# Designing a minibinder against a Paenibacillaceae DUF192 domain-containing protein

Target sequence: MMLINRKTGKVLANDVRMARTFWSRFRGLMFTSEFRTGTALHIQPCQSIHTFFMRYSIDVLYLDSNLRVIAVEENVKPGKFGRIHSKASSVIELPIGKVYETKTEIGQEVQFHIHQI

Starting binder: MSPEERARELLREARRLAASARSEEQREGAEFLIRSIEEFLDEALPALSEEEAEGFARDAALILEALERQ

Modelled complex:
Amino acid sequence: MMLINRKTGKVLANDVRMARTFWSRFRGLMFTSEFRTGTALHIQPCQSIHTFFMRYSIDVLYLDSNLRVIAVEENVKPGKFGRIHSKASSVIELPIGKVYETKTEIGQEVQFHIHQI
Amino acid sequence: MSPEERARELLREARRLAASARSEEQREGAEFLIRSIEEFLDEALPALSEEEAEGFARDAALILEALERQ
Repeated sequence: MMLINRKTGKVLANDVRMARTFWSRFRGLMFTSEFRTGTALHIQPCQSIHTFFMRYSIDVLYLDSNLRVIAVEENVKPGKFGRIHSKASSVIELPIGKVYETKTEIGQEVQFHIHQI
Repeated sequence: MSPEERARELLREARRLAASARSEEQREGAEFLIRSIEEFLDEALPALSEEEAEGFARDAALILEALERQ
């Protein structure tokens, strides 16, 4: 599954992992030593993040129910709490630099691509 | 103490911290824990192994301790 910025046409991730269960949503990327290039984590439902027990920094997109970016946080360090984004229905976590590389900004939409219809 | 009993204690502690928070960071973190612990107790616990439930309670306690030191 791929994640693409619809406005810029740039690829955010080639391998999107889903976190929809309690354990996966709470754990997220905790205790991992790296975020593999081309990977993203989509956490749903989600209105805030934490980076406790993470070993690296990340970029974060907050999405509404239409997959529109309503907030962006770049280079979020380990050991932080994110603010609650009341309009967010989900979050995308990305390797640092991906937001900049893809020119992703508030107001733009993202799109998932799967190989089945 | 079971992970469920520990989580209920942590919920009370997180609620106290949210009510008496001295910074936005403390309040936001306490509210995050409240939501996470409520979901653990209300929905997630039956699907977790004992070790997973113990892990959540330990991690939640560590986060709460860090918030209280702020």

All structures and binding outcomes here come from computer prediction, and none has been measured in the laboratory.

## The middle of the binding face

What does Glu28Leu/Phe32Tyr, in the binder's helix 2, do to the starting design?

Result: Predicted affinity increases greatly. Glu28 had no steady contact, whereas Leu28 packs against the target's Phe81 and Arg83. Tyr32 keeps the old ring's contacts with the target's Phe26 and His50 and adds Phe81. Covering that aromatic side chain probably helps, though neither mutation is tested alone. This design becomes the baseline, the best so far, on which further mutations are made.

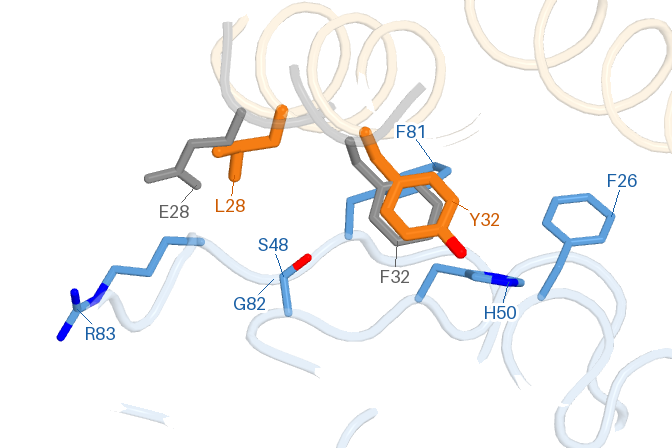
Glu28Leu/Phe32Tyr near the target's Phe26, His50, Phe81 and Arg83, with old side chains gray, new ones orange and target residues blue. The close-ups each come from a single predicted structure, whose polar contacts are dashed; the text goes by what most predictions agree on, which may be fewer bonds.

How does Asp59Ile, in helix 3, compare?

Result: It comes out ahead in the prediction and joins the baseline. Asp59 formed a salt bridge with the target's Arg27 but also lay against Phe26 and Met30. Isoleucine gives up the bridge, keeps both nonpolar contacts and adds Phe31, suggesting that this patch prefers hydrocarbon to charge. The binder's Tyr32 also gains a hydrogen bond to the target's His50.

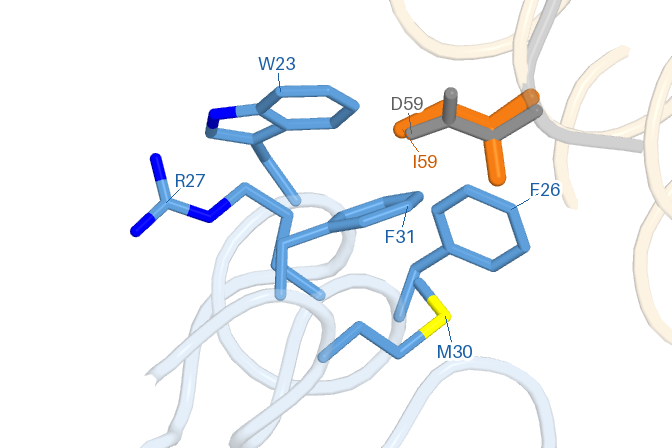
Asp59Ile with the target's Phe26, Arg27, Met30 and Phe31.

What happens with Glu25Ala/Arg35Gly in helix 2?

Result: Predicted affinity falls sharply. Glu25 packed on the target's Lys80 and Phe81 and hydrogen-bonded to the Phe81 backbone. Arg35 hydrogen-bonded to the target's Ser48 and lay against Ile84. The short replacements keep none of this, and glycine may also weaken the helix.

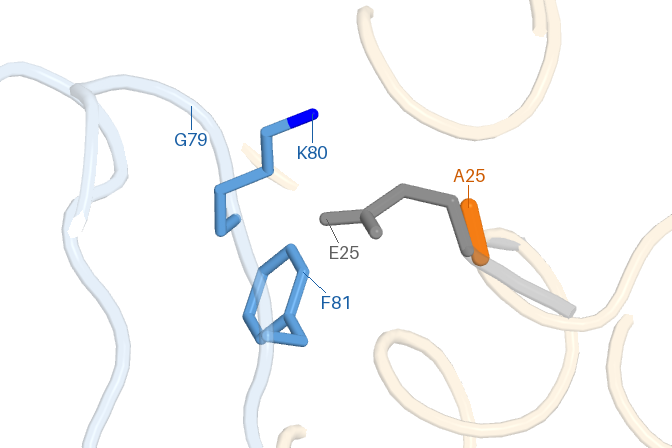
Glu25Ala beside the target's Gly79, Lys80 and Phe81.

And Gly29Trp/Tyr32Gln, on the same helix?

Result: This pair is expected to hurt badly. Gly29 only grazed the target's Phe81, while tryptophan reaches Ser48, Ile49, His50, Phe81, Gly82 and Ile84. However, Gln32 trades all of tyrosine's contacts for Ile84, and the binder's Leu28 loses Phe81 while Arg35 loses its partners. The bulky ring seems to displace a better arrangement.

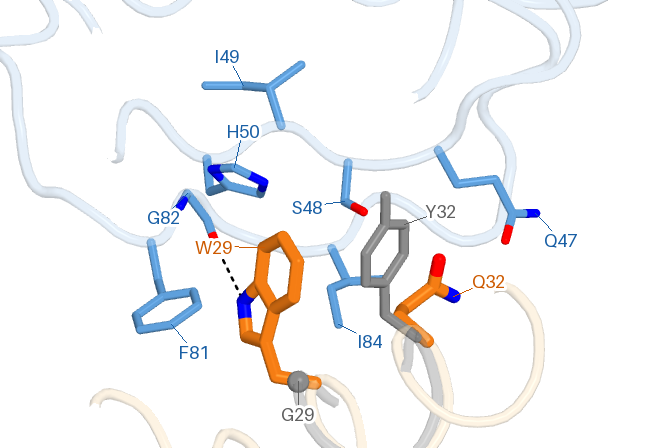
Gly29Trp/Tyr32Gln with the target's Ser48, His50, Phe81 and Ile84, the old binder overlaid on the new pose.

## Helices 2 and 3 and their connecting loop

How does helix 3 respond to Glu52Arg/Phe56Leu?

Result: Predicted affinity is much lower, and the model cannot place the binder reliably. Glu52 rested on the target's Trp23, and Phe56 on Phe22 and Phe26. Removing a ring from this aromatic cluster could be responsible, as could the charge reversal.

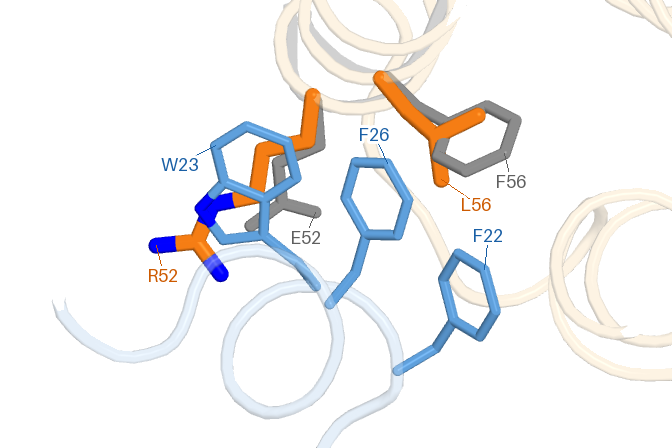
Glu52Arg/Phe56Leu near the target's Phe22, Trp23 and Phe26.

What about Arg35Tyr/Leu67Ile, one mutation on each helix?

Result: The design comes out far behind in the prediction. Ile67 still touches the target's Phe81. Tyr35 keeps Ile84 but exchanges the Ser48 hydrogen bond for one to the Gln47 backbone. The binder's Leu28 loses the target's Phe81 and Ile59 loses Phe31, so the cost may be spread across the interface.

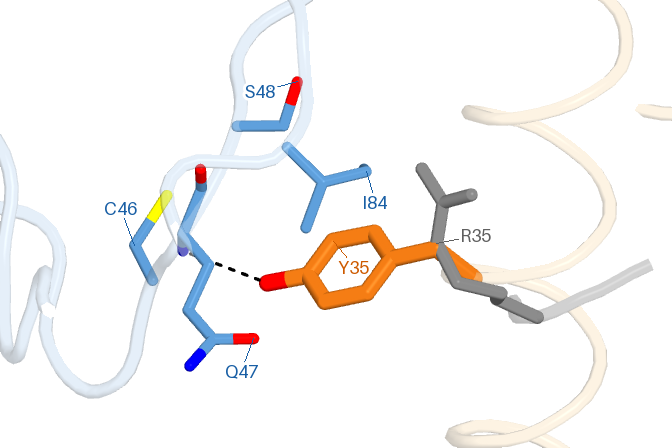
Arg35Tyr with the target's Gln47, Ser48 and Ile84.

Does Ser49Thr, in the connecting loop, matter?

Result: Predicted affinity is essentially unchanged, and the baseline keeps serine. Neither side chain makes steady contact with the target.

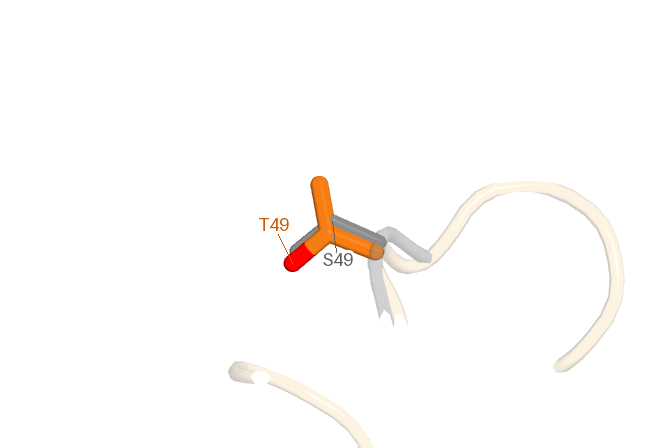
Ser49Thr, with no target residue near enough to draw.

What follows from Ala44Leu in helix 2 with Leu62Ile in helix 3?

Result: The pair is predicted to impair binding severely, leaving no dependable pose. Ala44 sat against the target's Phe22, and Leu62 against Phe53. Leucine may be too large for alanine's space, although the second mutation could contribute.

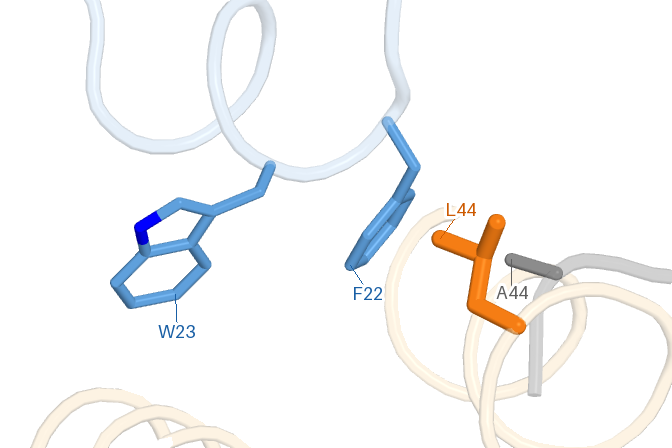
Ala44Leu beside the target's Phe22 and Trp23.

## Helix 3 and its neighbours on helix 2

How does Arg35Val/Ile59Met fare?

Result: Predicted affinity decreases steeply. Val35 cannot hydrogen-bond to the target's Ser48 and hardly reaches Ile84. Met59 keeps the target's Phe26 and Phe31 but swaps Met30 for Phe53. Since position 59 stays well packed, losing arginine is the likelier cause.

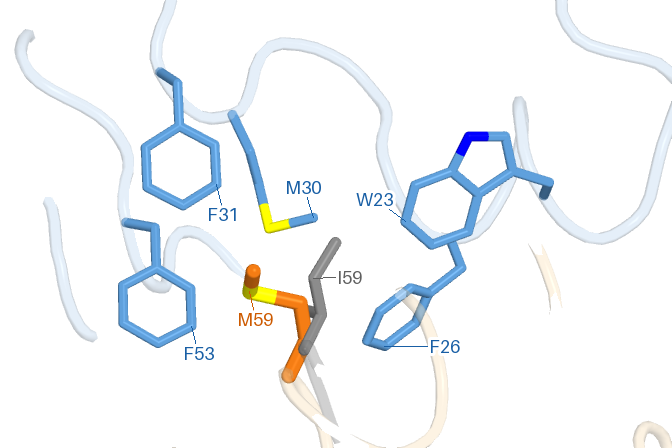
Ile59Met with the target's Phe26, Met30, Phe31 and Phe53.

What does Ala60Val do in helix 3?

Result: Predicted binding stays about level, and the mutation is not kept. Valine packs on the target's Phe26, which alanine only brushed, but the hydrogen bond from the binder's Tyr32 to the target's His50 disappears. These changes may offset each other, or both may matter little.

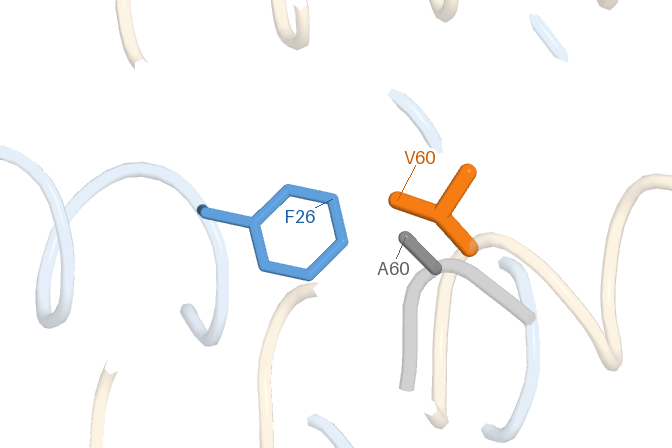
Ala60Val beside the target's Phe26.

What if the mutations are Arg35Tyr/Ile63Phe?

Result: Predicted affinity is far lower. Phe63 retains isoleucine's contacts with the target's Phe52 and Phe53 and adds Phe26, Met30, His50 and Phe81. Tyr35 keeps only Ile84, and the binder's Leu28 slips off Phe81. Either the extra packing cannot make up for arginine, or the larger ring crowds the interface.

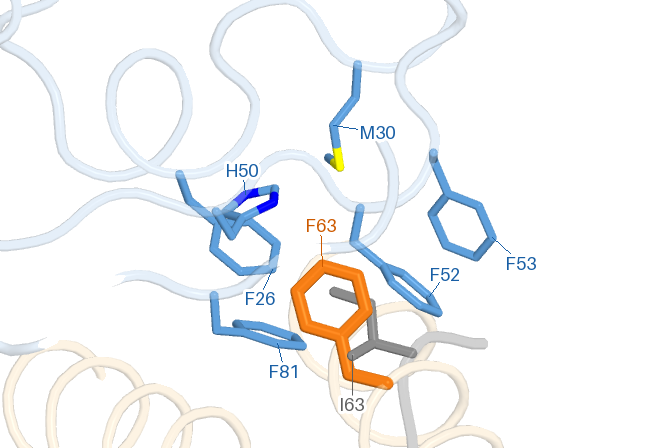
Ile63Phe among the target's Phe26, Met30, His50, Phe52, Phe53 and Phe81.

How does helix 2 take Arg35Leu/Ala44Ile?

Result: The design trails far behind in the prediction, with its placement uncertain. Leu35 has no polar group for the target's Ser48, and Ile44 adds bulk where alanine met Phe22. Both positions have already changed in poorly ranked designs, so either could be responsible.

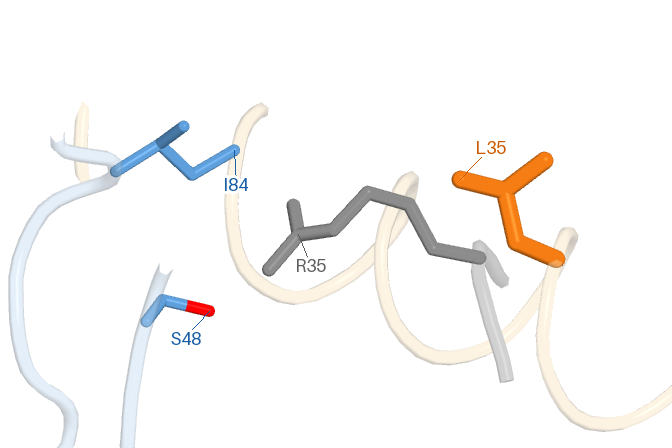
Arg35Leu near the target's Ser48 and Ile84.

And Arg35Lys/Glu39Asn, a turn apart on that helix?

Result: These mutations are expected to hurt greatly, and no reliable complex emerges. Lysine keeps the positive charge but lacks arginine's broad hydrogen-bonding tip. Glu39 packed on the target's Phe22 and formed a salt bridge with Arg25, a bridge that neutral asparagine cannot make.

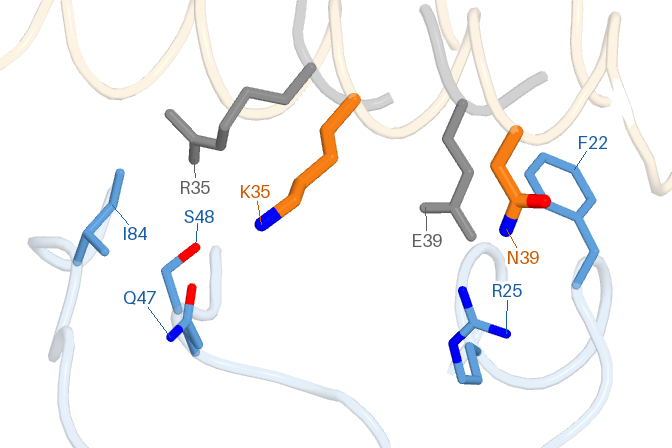
Arg35Lys/Glu39Asn with the target's Phe22, Arg25, Ser48 and Ile84.

What is the effect of Phe56Val/Ile59Ala in helix 3?

Result: Predicted affinity drops heavily, and the binder's position is poorly defined. The original pair covered the target's Phe22, Phe26, Met30 and Phe31. Shrinking both probably removes too much of the nonpolar core of the interface.

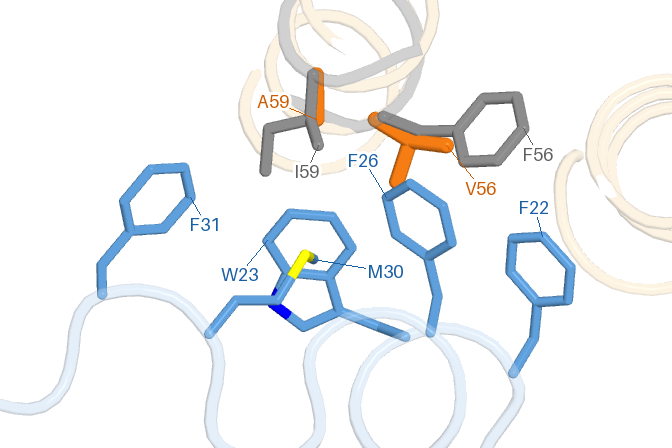
Phe56Val/Ile59Ala overlaid on the baseline pose, with the target's Phe22, Phe26, Met30 and Phe31.

## The edges of the interface

How does Glu25Gln in helix 2 fare with Leu48Met in the loop?

Result: The pair is predicted to improve binding, and both mutations enter the baseline. Gln25 sheds the negative charge while keeping the contact with the target's Lys80 and the hydrogen bond to the Phe81 backbone. Met48 keeps leucine's contact with the target's Phe22 and also reaches Trp23. That added packing may explain the gain, but neither mutation is isolated.

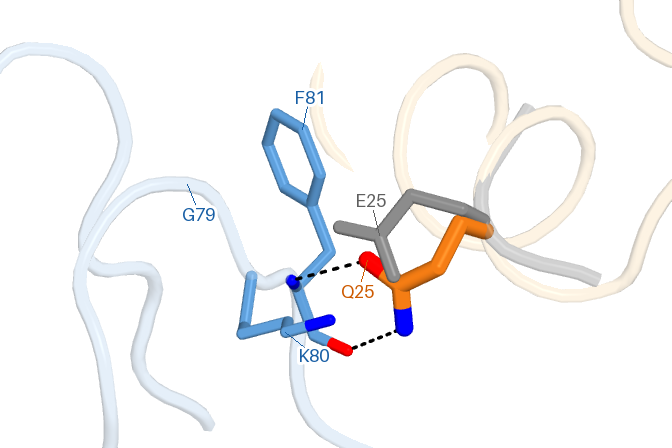
Glu25Gln beside the target's Gly79, Lys80 and Phe81.

What about Ala53Gln/Leu62Ala in helix 3?

Result: Predicted affinity barely moves, so the baseline stands. Position 53 makes no steady contact either way, and Ala62 still touches the target's Phe53. Leucine's bulk appears dispensable here, which points toward position 44 in the earlier Ala44Leu/Leu62Ile design.

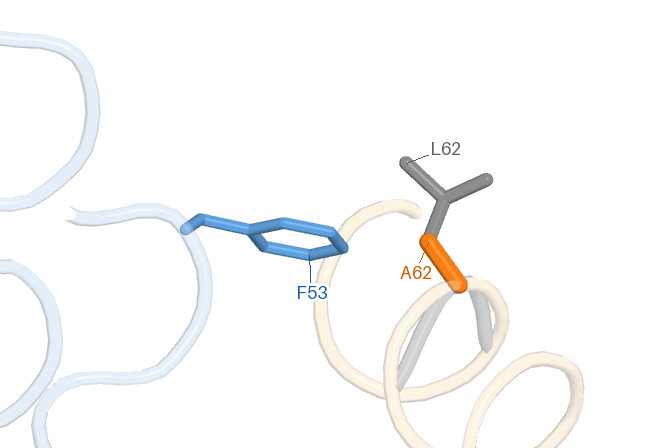
Leu62Ala beside the target's Phe53.

Does Leu45Lys/Ala47Glu, at the end of helix 2, make a difference?

Result: The design roughly ties with the baseline in the prediction and is set aside. Neither position engages the target before or after, which probably explains why the new charges are tolerated.

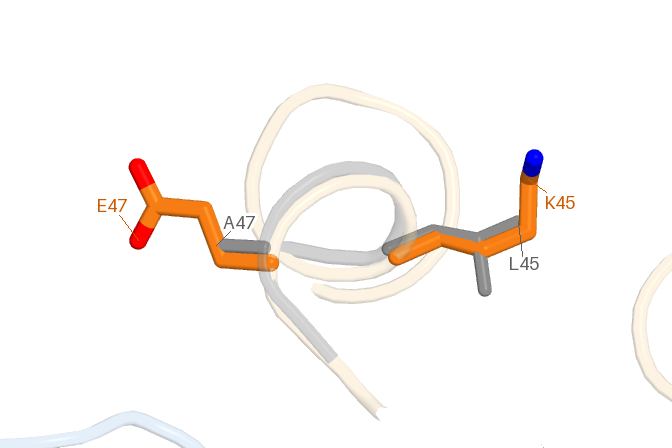
Leu45Lys/Ala47Glu, with no target residue within drawing range.

What does Gly55Ala do in helix 3?

Result: Predicted affinity decreases markedly. Alanine packs on the target's Trp23, which glycine only skimmed, and the binder shifts. Its Gln25 leaves the target's Lys80 and Phe81 for Arg83 and the Ile84 backbone, while Leu28 moves from Phe81 to Ile84. Even one methyl group seems too much for this close approach.

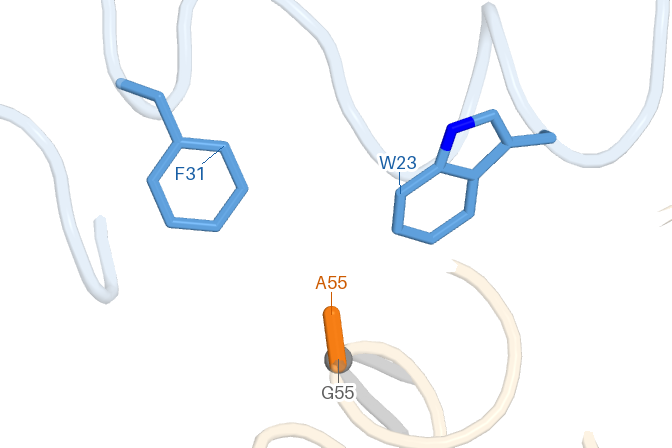
Gly55Ala near the target's Trp23 and Phe31, the old binder overlaid on the new pose.

## What this target wants from a binder

The best design carries Glu25Gln/Glu28Leu/Phe32Tyr/Leu48Met/Asp59Ile. Its predicted affinity is far higher than that of the start, and its interface is modelled with confidence.

Final binder: MSPEERARELLREARRLAASARSEQQRLGAEYLIRSIEEFLDEALPAMSEEEAEGFARIAALILEALERQ

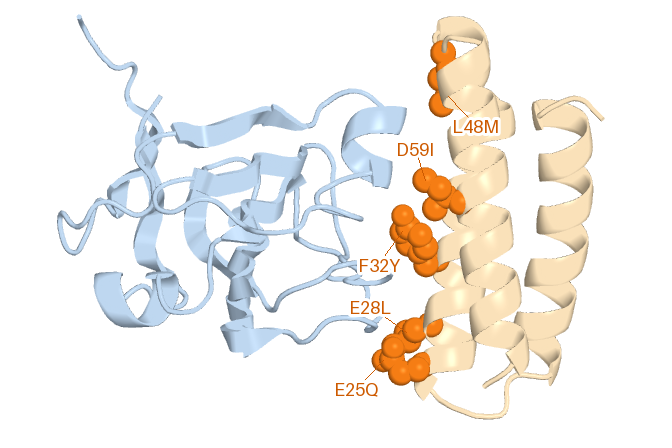
The whole final complex, with the target pale blue, the binder pale orange and the mutated side chains as orange spheres.

The predictions favor nonpolar cover for the target's aromatic surface. The binder's Phe56 and Met48 meet Phe22 and Trp23, and a hydrophobic Ile59 suits Phe26, Met30 and Phe31 better than aspartate does. Ile63 spans the target's Phe26, Phe52, Phe53 and Phe81, with Leu28 and Tyr32 also covering Phe81.

Around this core, the predictions favor long polar side chains: Gln25 for the target's Phe81 backbone, Arg35 for Ser48 and Ile84, and Glu39 for Arg25. Every design that replaces Arg35 is predicted to bind far worse, though each carries a second mutation.

Binder positions 45, 47, 49, 53, 60 and 62 tolerate some variation without a predicted gain. The predictions argue against shrinking Phe56 and against adding bulk at Gly55, and probably at Gly29 and Ala44. They favor new contacts that leave the existing fit intact.